# Antibody Fv variants against asparagine synthetase B

The target is asparagine synthetase B from Bacteroidota: MRAIIKSAAMVVAAMTISVNAFGQEAKKPASPAMTATGKIKDANITIAYSSPSVKERKVWGELVPYNKVWRAGANDATTFETSKDITVEGKKLPAGKYSFFLIPRESGTWTAVFNKEAKQWGSYDYKEASDAVRVEVKTKTLPAKQEALVYKINKNGFTIDWDKVSVPVEIK

The starting Fv, numbered sequentially along each chain, is: VH: QITLKESGPTLVKPTQTLTLTCTVSGFSLTWYPVNWIRQPPGKALEWLGVIKKDGSTKYNAAFMSRLTITKDNSKNQVVLTMNNMDPVDTATYYCARSTDSIYHFPLDYWGQGTLVTVSS VL: DIQMTQSPSSLSASVGDRVTITCKASQDIVKSLAWYQQKPGKAPKLLIYDARIRETGVPDRFSGSGYGTDFTFTISSLQPEDIATYFCQQIYQISFTFGQGTKLEIK

Backbone model:
Amino acid sequence: MRAIIKSAAMVVAAMTISVNAFGQEAKKPASPAMTATGKIKDANITIAYSSPSVKERKVWGELVPYNKVWRAGANDATTFETSKDITVEGKKLPAGKYSFFLIPRESGTWTAVFNKEAKQWGSYDYKEASDAVRVEVKTKTLPAKQEALVYKINKNGFTIDWDKVSVPVEIK
Amino acid sequence: QITLKESGPTLVKPTQTLTLTCTVSGFSLTWYPVNWIRQPPGKALEWLGVIKKDGSTKYNAAFMSRLTITKDNSKNQVVLTMNNMDPVDTATYYCARSTDSIYHFPLDYWGQGTLVTVSS
Amino acid sequence: DIQMTQSPSSLSASVGDRVTITCKASQDIVKSLAWYQQKPGKAPKLLIYDARIRETGVPDRFSGSGYGTDFTFTISSLQPEDIATYFCQQIYQISFTFGQGTKLEIK
């Protein structure tokens, strides 16, 4: 539980926006903006997203419906940027910046979508005609619940972990 | 504490331009969209439009020819401008925040509203 | 635009009664529906979003259900402070349209 920033440095840098000068507990937690960075071969990968928390809600099939495009995060669409052409689950994705979506499925095989319109408000602006790549990805069950949604980049691609589901996306 | 408050004229003559200001507190306009909604007396609420955190807008098609929403992030103000007012535009006008949302964006905080009367 | 048809338009019930209000969308909106409570002279308050999820601080007696086009809002045991107009809003696509409202009164 965070209060006012009390680090040894009194640089309550601009970041103190909400602590003990904060007064009361916020009505609900914000989904903080996060950035995951990494390198796969020679490609620099940057994923910008907002990280929602489960907060004792039912996620899959309720908070996030099955069979519908989802920004794979909160608030603005998740963006995925690669400095070089890459291969995603066997399909070519040119260098550039994309918005990233998932289509959850009850079957456990989901669709990962890289869309050419990098700036989108949730899924309201989503147009399938602007998809650059669509791939099928097989999900895995996490041994323990992942409370806050997290993107992790490794040498073989990236994962999206949230609630009890991990979504590995292979990149070469 | 999250608050939104509408201010501006309460009486406007037909054909005049309405300008309303929504002053927000307890959150940043760089993180949350703000919407304008109105409610004519005894009638349903009507969504007018939204200004998103990046400053881009979306409008209800029925109003978009005479409606402009702008904001000043540093002043915590969102401004509604509506041209060519008519007596049928008499309504209580609200500003409201879109929630921090995982799927779609309900309106979690509303201002108290301001009644605008359009008459000769 | 997606039209939202709400029924009934008014309702009278006793304290302790179960109250049910329906909202029908003119097209499939999946579960992208919100319910609001508006007390006389006050701003609307968000009660339920995504058809079923209670906003923080909303009492358990308020619930919602539905998927696709047919949605239901329920008060399991009506309280005196629940006198209000209730309305739905589709939050599926722009323009975000509202139902006409249900005025709830206590007998």

All structures here are computed models, and the binding outcomes are predictions drawn from them, not measurements.

## The light-chain loops and their neighbours

Does light-chain I91Y leave binding intact?

Result: Yes, and predicted binding improves greatly. Both Ile91 and Tyr91 hydrogen-bond to target Tyr124 through their backbone, so the contacts do not explain the gain. This variant becomes the template, the design on which further edits are made and judged.

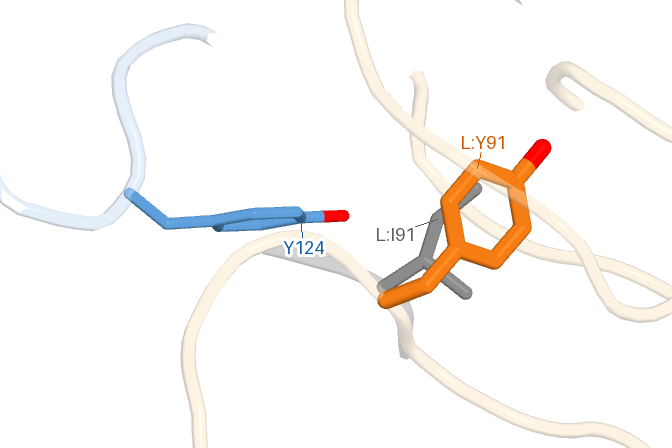
Light-chain I91Y beside target Tyr124, with the old side chain gray, the new one orange and the target blue. In every panel, a dashed line is a polar contact in that particular model; the text goes by what most predictions agree on, which may be fewer bonds.

Are light-chain V30D, Y92V and I94Y an upgrade?

Result: No, a large predicted downgrade. In the template, Val30 rests against target Pro65 and Lys68, Ile94 lies against target Trp121 and Tyr124, and Tyr92 only grazes the surface. The variant cannot be placed reliably. Adding charge at one nonpolar contact and bulk at another may be responsible.

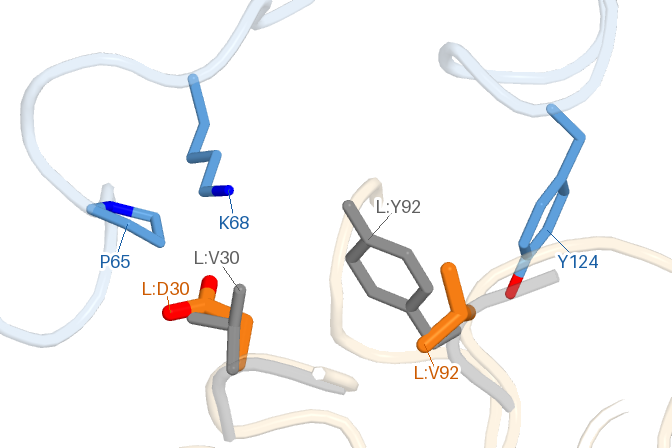
Light-chain V30D and Y92V, overlaid on the template's pose, near target Pro65, Lys68 and Tyr124.

If built, would a variant with heavy-chain G26H and light-chain R52D and I53V beat the template?

Result: Probably not; it is predicted to fall far short. Heavy-chain His26 gains hydrogen bonds to target Gln24 and Lys27, while light-chain position 53 makes no lasting contact either way. Light-chain Asp52 replaces a salt bridge to target Glu62 with a like charge, a repulsion that plausibly outweighs the gains.

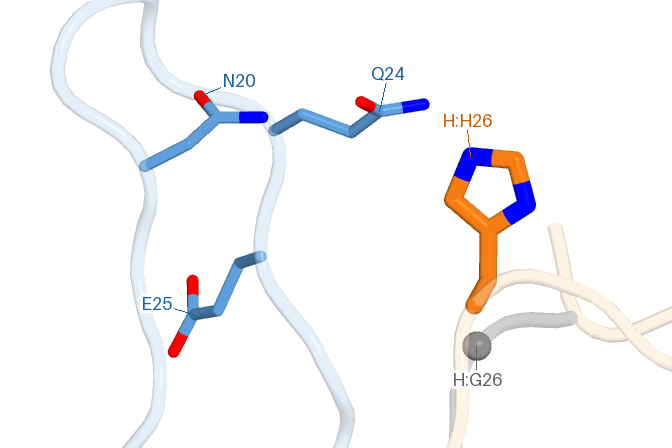
Heavy-chain G26H with target Asn20, Gln24 and Glu25.

Does light-chain Q93E make the Fv bind better?

Result: No, predicted binding stays about the same. Glutamine and glutamate are similar in size, and each only brushes target Tyr124. The edit is not carried forward.

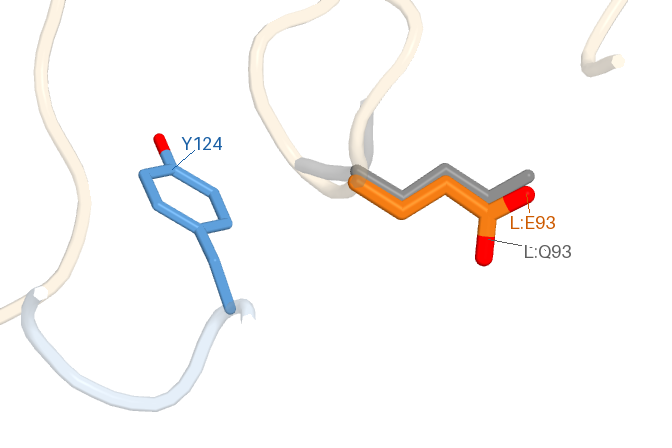
Light-chain Q93E beside target Tyr124.

Would I regret ordering heavy-chain D100T and I102Y with light-chain Y92I?

Result: Probably; modelled binding gets much worse. In the template, heavy-chain Asp100 hydrogen-bonds to the backbone of target Ala30, heavy-chain Ile102 nestles among target Pro52, Trp70 and Trp162, and light-chain Tyr92 is peripheral. No dependable complex emerges for the variant. Crowding of that hydrophobic pocket is one possible cause.

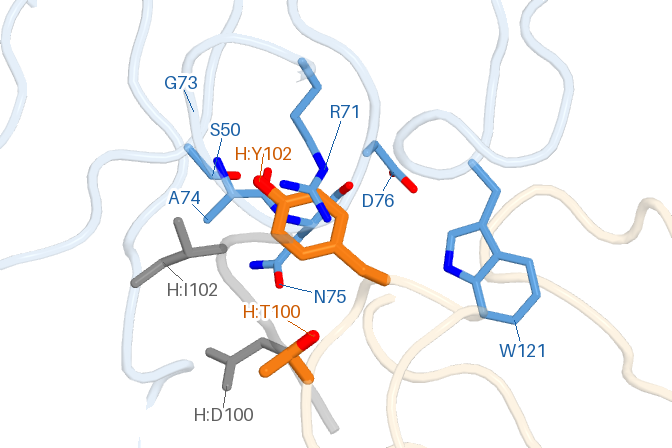
Heavy-chain I102Y and D100T, overlaid on the template's pose, near target Arg71, Asn75, Asp76 and Trp121.

Do light-chain D28I, K31S and R52S leave binding intact?

Result: No, they severely impair predicted binding. Salt bridges from Asp28 to target Lys68 and from Arg52 to target Glu62 both disappear. Lys31 lies along target Glu62, Leu63 and Pro65, whereas the short Ser31 hardly reaches Glu62. These charged side chains appear to matter as a group.

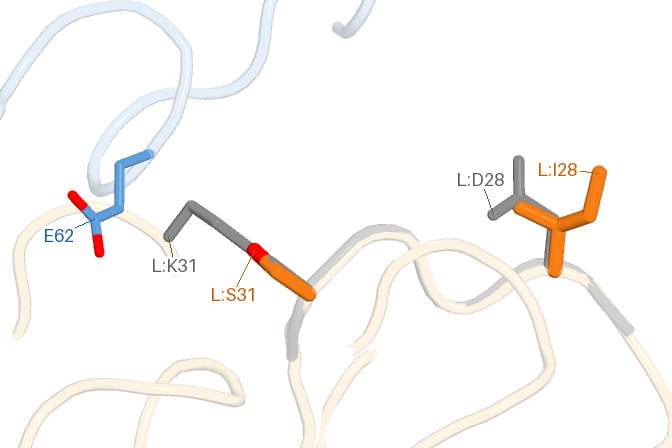
Light-chain K31S and D28I with target Glu62, the template overlaid on the variant's pose.

## Heavy-chain CDR-H2 and CDR-H3

Is heavy-chain K53H an upgrade?

Result: No, a predicted downgrade. Lys53 forms a salt bridge with target Asp76, which His53 only skims. Histidine is shorter and mostly neutral, which probably makes it a poorer partner for the carboxylate.

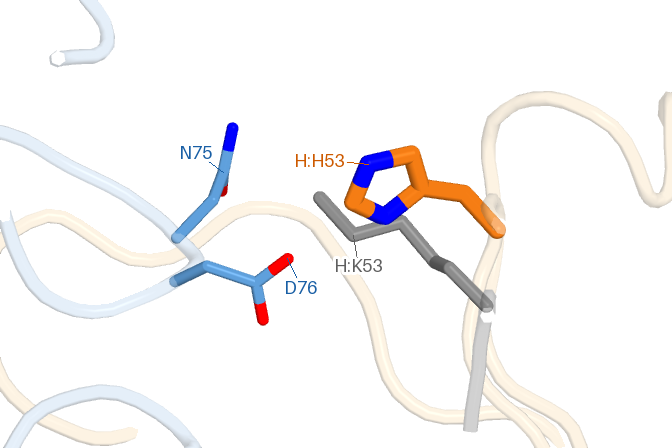
Heavy-chain K53H with target Asn75 and Asp76.

Would a variant with heavy-chain K53Y and I102Y and light-chain Y92M outdo the template?

Result: Probably not; it is expected to fall far behind, and its placement is uncertain. The edits remove the charge that pairs with target Asp76, enlarge the side chain against target Trp70 and Trp162, and alter a marginal light-chain contact. This variant cannot separate their effects.

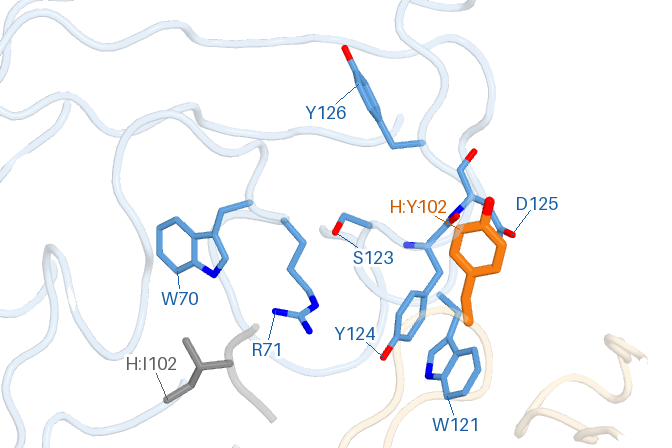
Heavy-chain I102Y, overlaid on the template's pose, near target Trp70, Arg71, Trp121 and Tyr124.

Does heavy-chain I102Y alone make the Fv bind better?

Result: No, it is predicted to bind far worse, with no trustworthy bound arrangement. The pocket of target Pro52, Trp70 and Trp162 seems to suit a branched aliphatic chain better than a larger ring bearing a hydroxyl. This edit could by itself account for both combined variants that contain it.

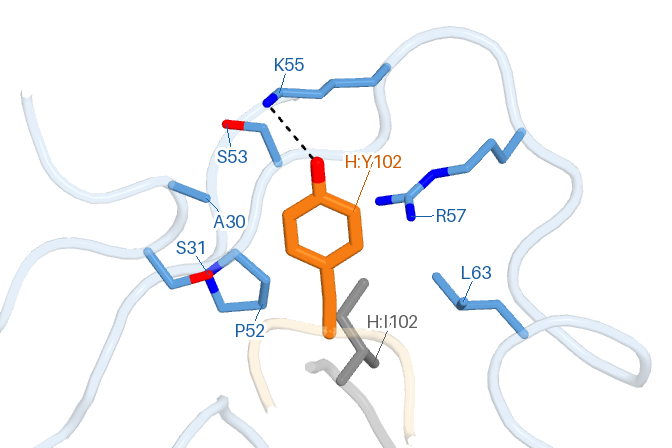
Heavy-chain I102Y near target Ala30, Ser31, Pro52 and Leu63.

Would I regret ordering heavy-chain K52R and H104R with light-chain Y92D?

Result: No, predicted binding improves. Heavy-chain Arg52 stays against target Trp121, trading lysine's salt bridge with target Asp125 for a hydrogen bond to the backbone of target Gln120. Heavy-chain Arg104 keeps histidine's contact with target Tyr124 and adds hydrogen bonds to target Ser123. Light-chain Asp92 remains at the margin. Arginine's reach and hydrogen-bond donors may help, though no edit earns sole credit. All three enter the template.

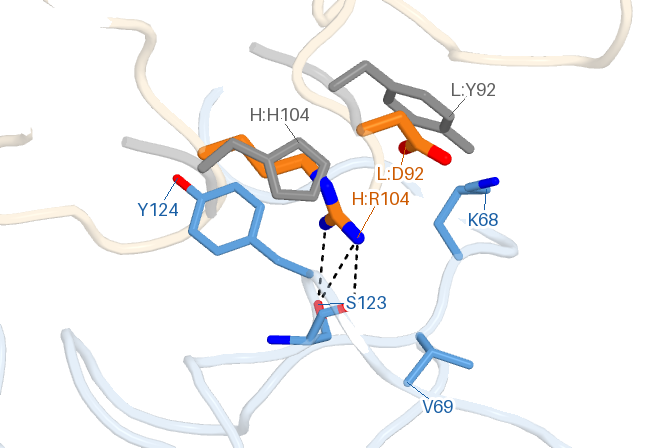
Heavy-chain H104R and light-chain Y92D with target Lys68, Val69, Ser123 and Tyr124.

## CDR-L3, CDR-H3 and the target's aromatic residues

Does light-chain F96Y leave binding intact?

Result: No, computed binding drops sharply. Phe96 touches target Trp121 and Tyr124, but Tyr96 keeps only the latter. Heavy-chain Arg52 and Lys58 also lose hydrogen bonds to the target backbone, suggesting that the added hydroxyl disturbs a close fit.

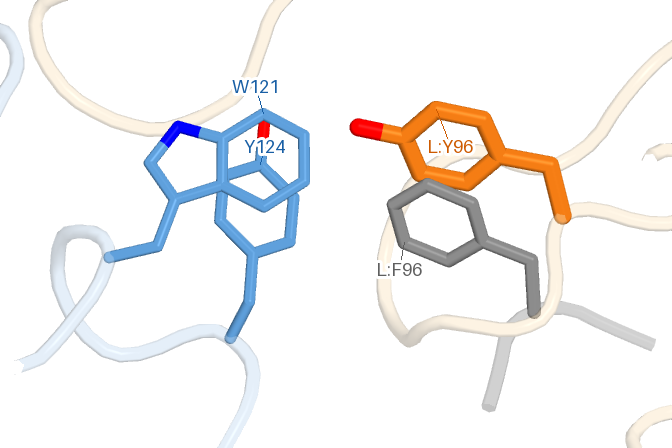
Light-chain F96Y with target Trp121 and Tyr124.

Is heavy-chain I102S an upgrade?

Result: No, a steep predicted downgrade. Ile102 contacts target Pro52, Leu63, Trp70 and Trp162, while its backbone hydrogen-bonds to target Trp70 and Arg71. With serine, the Fv has no well-defined placement. A small polar side chain presumably leaves the pocket unfilled.

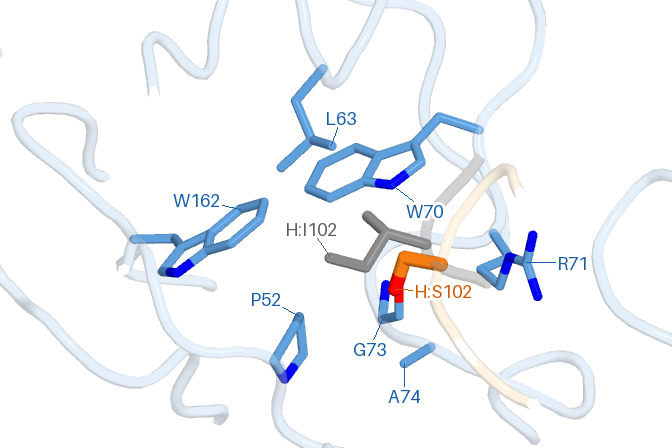
Heavy-chain I102S with target Pro52, Leu63, Trp70 and Trp162.

If built, would a variant with light-chain Y91W, D92P and I94M beat the template?

Result: Probably not; it is predicted to fall far short. Tyr91 and Asp92 only graze target Tyr124, but Ile94 shares a backbone hydrogen bond with it and also lies against target Trp121 and Asp125. The variant's complex is too uncertain to read. Proline may reshape the loop, or the other new side chains may fit poorly.

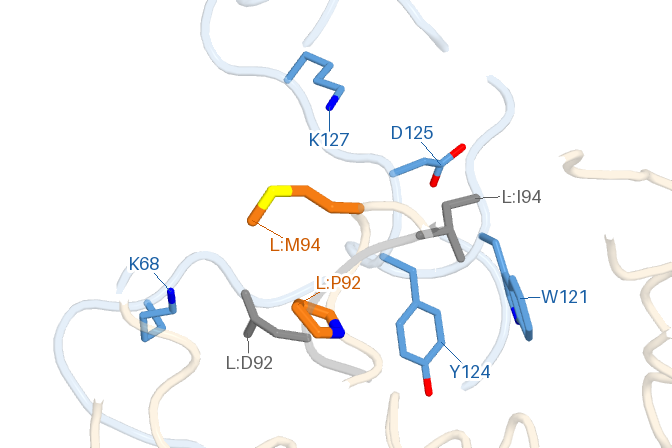
Light-chain I94M and D92P, overlaid on the template's pose, near target Lys68, Trp121, Tyr124 and Asp125.

Does heavy-chain R104L make the Fv bind better?

Result: No, modelled binding is far worse, and no reliable complex forms. Leucine cannot supply arginine's side-chain hydrogen bonds to target Ser123. Since histidine is also accommodated here, the site beside target Tyr124 may prefer a flat, polar group.

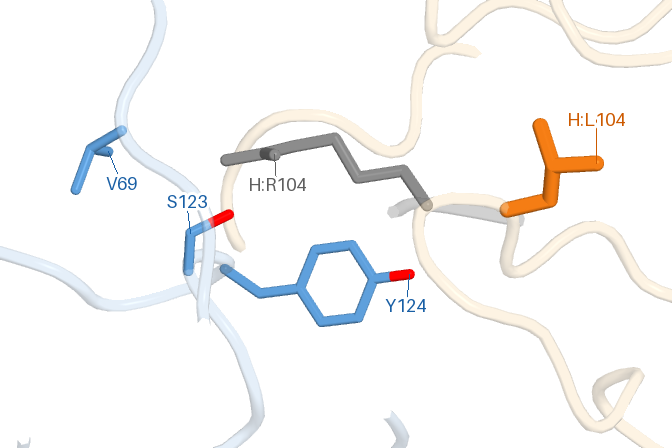
Heavy-chain R104L with target Val69, Ser123 and Tyr124.

Would I regret ordering heavy-chain I102Q?

Result: Probably; predicted binding gets much worse, and the Fv's position is unresolved. Glutamine is nearer isoleucine's size than serine is, but would bring a polar amide beside target Trp70 and Trp162. Taken with tyrosine and serine, it suggests that both shape and hydrophobicity count.

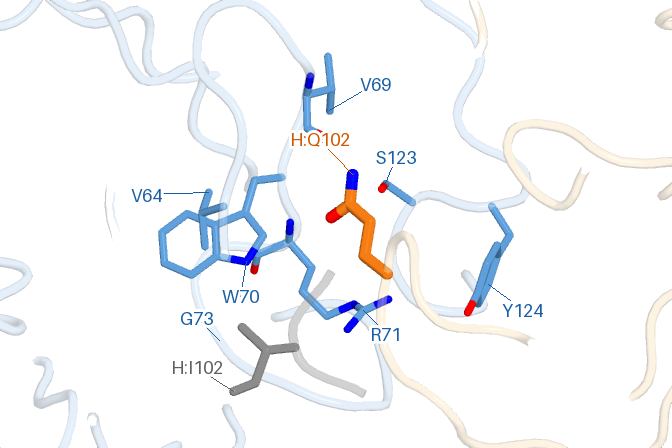
Heavy-chain I102Q, overlaid on the template's pose, near target Val64, Trp70, Arg71 and Tyr124.

Does heavy-chain S101F leave binding intact?

Result: Yes, and it improves predicted binding. Ser101 hydrogen-bonds to target Arg71 and Asn75. Phe101 gives up the bonds to the former, keeps the backbone bonds to the latter, and settles against both, along with target Trp121, Gly122 and Tyr124. The added packing probably outweighs the lost polar contacts, and the edit joins the template.

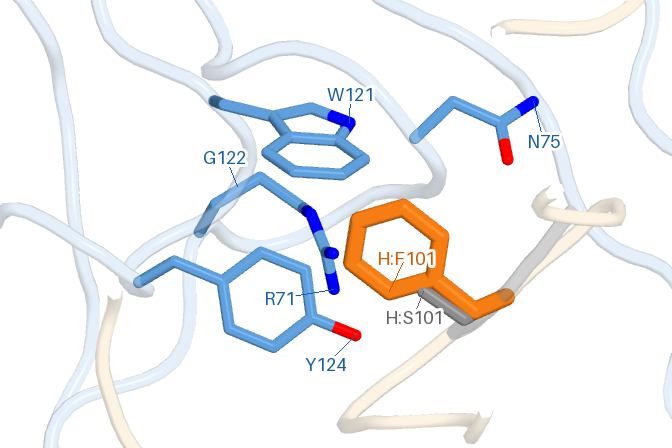
Heavy-chain S101F with target Arg71, Asn75, Trp121, Gly122 and Tyr124.

Is light-chain Q93E an upgrade on this template?

Result: No, a large predicted downgrade, although it was neutral earlier. Either side chain still only brushes target Tyr124. Elsewhere, heavy-chain Phe101 loses contact with target Arg71 and Gly122, and heavy-chain Lys58 loses its hydrogen bond to target Lys119, while other contacts appear. A negative charge next to light-chain Asp92 might unsettle the loop, but the cause is unclear. The template stands.

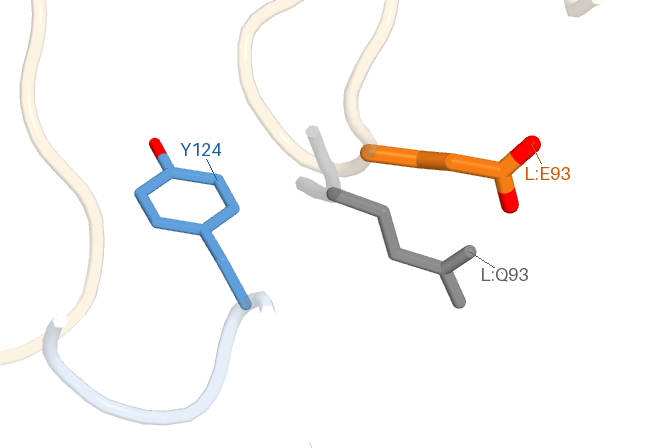
Light-chain Q93E next to target Tyr124.

## The whole interface

The best design by prediction carries heavy-chain K52R, S101F and H104R with light-chain I91Y and Y92D, and is expected to bind far better than the start: VH: QITLKESGPTLVKPTQTLTLTCTVSGFSLTWYPVNWIRQPPGKALEWLGVIRKDGSTKYNAAFMSRLTITKDNSKNQVVLTMNNMDPVDTATYYCARSTDFIYRFPLDYWGQGTLVTVSS VL: DIQMTQSPSSLSASVGDRVTITCKASQDIVKSLAWYQQKPGKAPKLLIYDARIRETGVPDRFSGSGYGTDFTFTISSLQPEDIATYFCQQYDQISFTFGQGTKLEIK

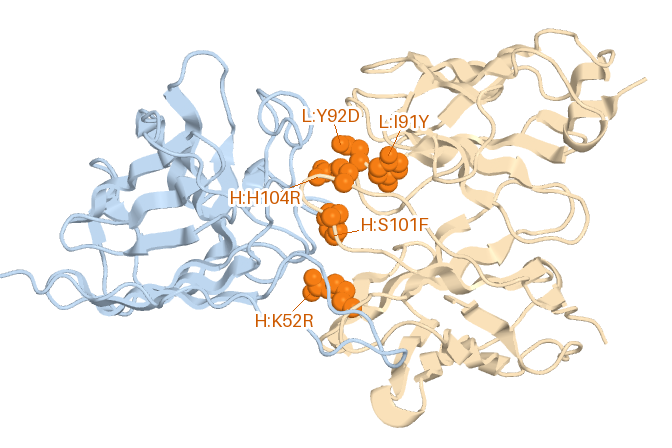
The final complex, with the target pale blue, the binder pale orange and side chains that differ from the start as orange spheres.

What does this target want from a binder?

The predictions favor a CDR-H3 with closely matched side chains. Heavy-chain Ile102 fills the hydrophobic pocket at target Trp70 and Trp162, Phe101 lays a ring against target Trp121 and Tyr124, and Arg104 hydrogen-bonds to target Ser123. Nonpolar light-chain Ile94 and Phe96 also cover target Trp121 and Tyr124. Light-chain Tyr91 is preferred to isoleucine for reasons the contacts do not reveal.

Around this core, the models favor complementary charges: light-chain Arg52 opposite target Glu62, light-chain Asp28 opposite target Lys68, and basic heavy-chain residues at positions 52 and 53 near target Asp76. They disfavor polar or bulky replacements for heavy-chain Ile102, leucine in place of heavy-chain Arg104, and a hydroxyl on light-chain Phe96. They also argue against light-chain Glu93 in the final design and, less directly, against an acid facing target Glu62.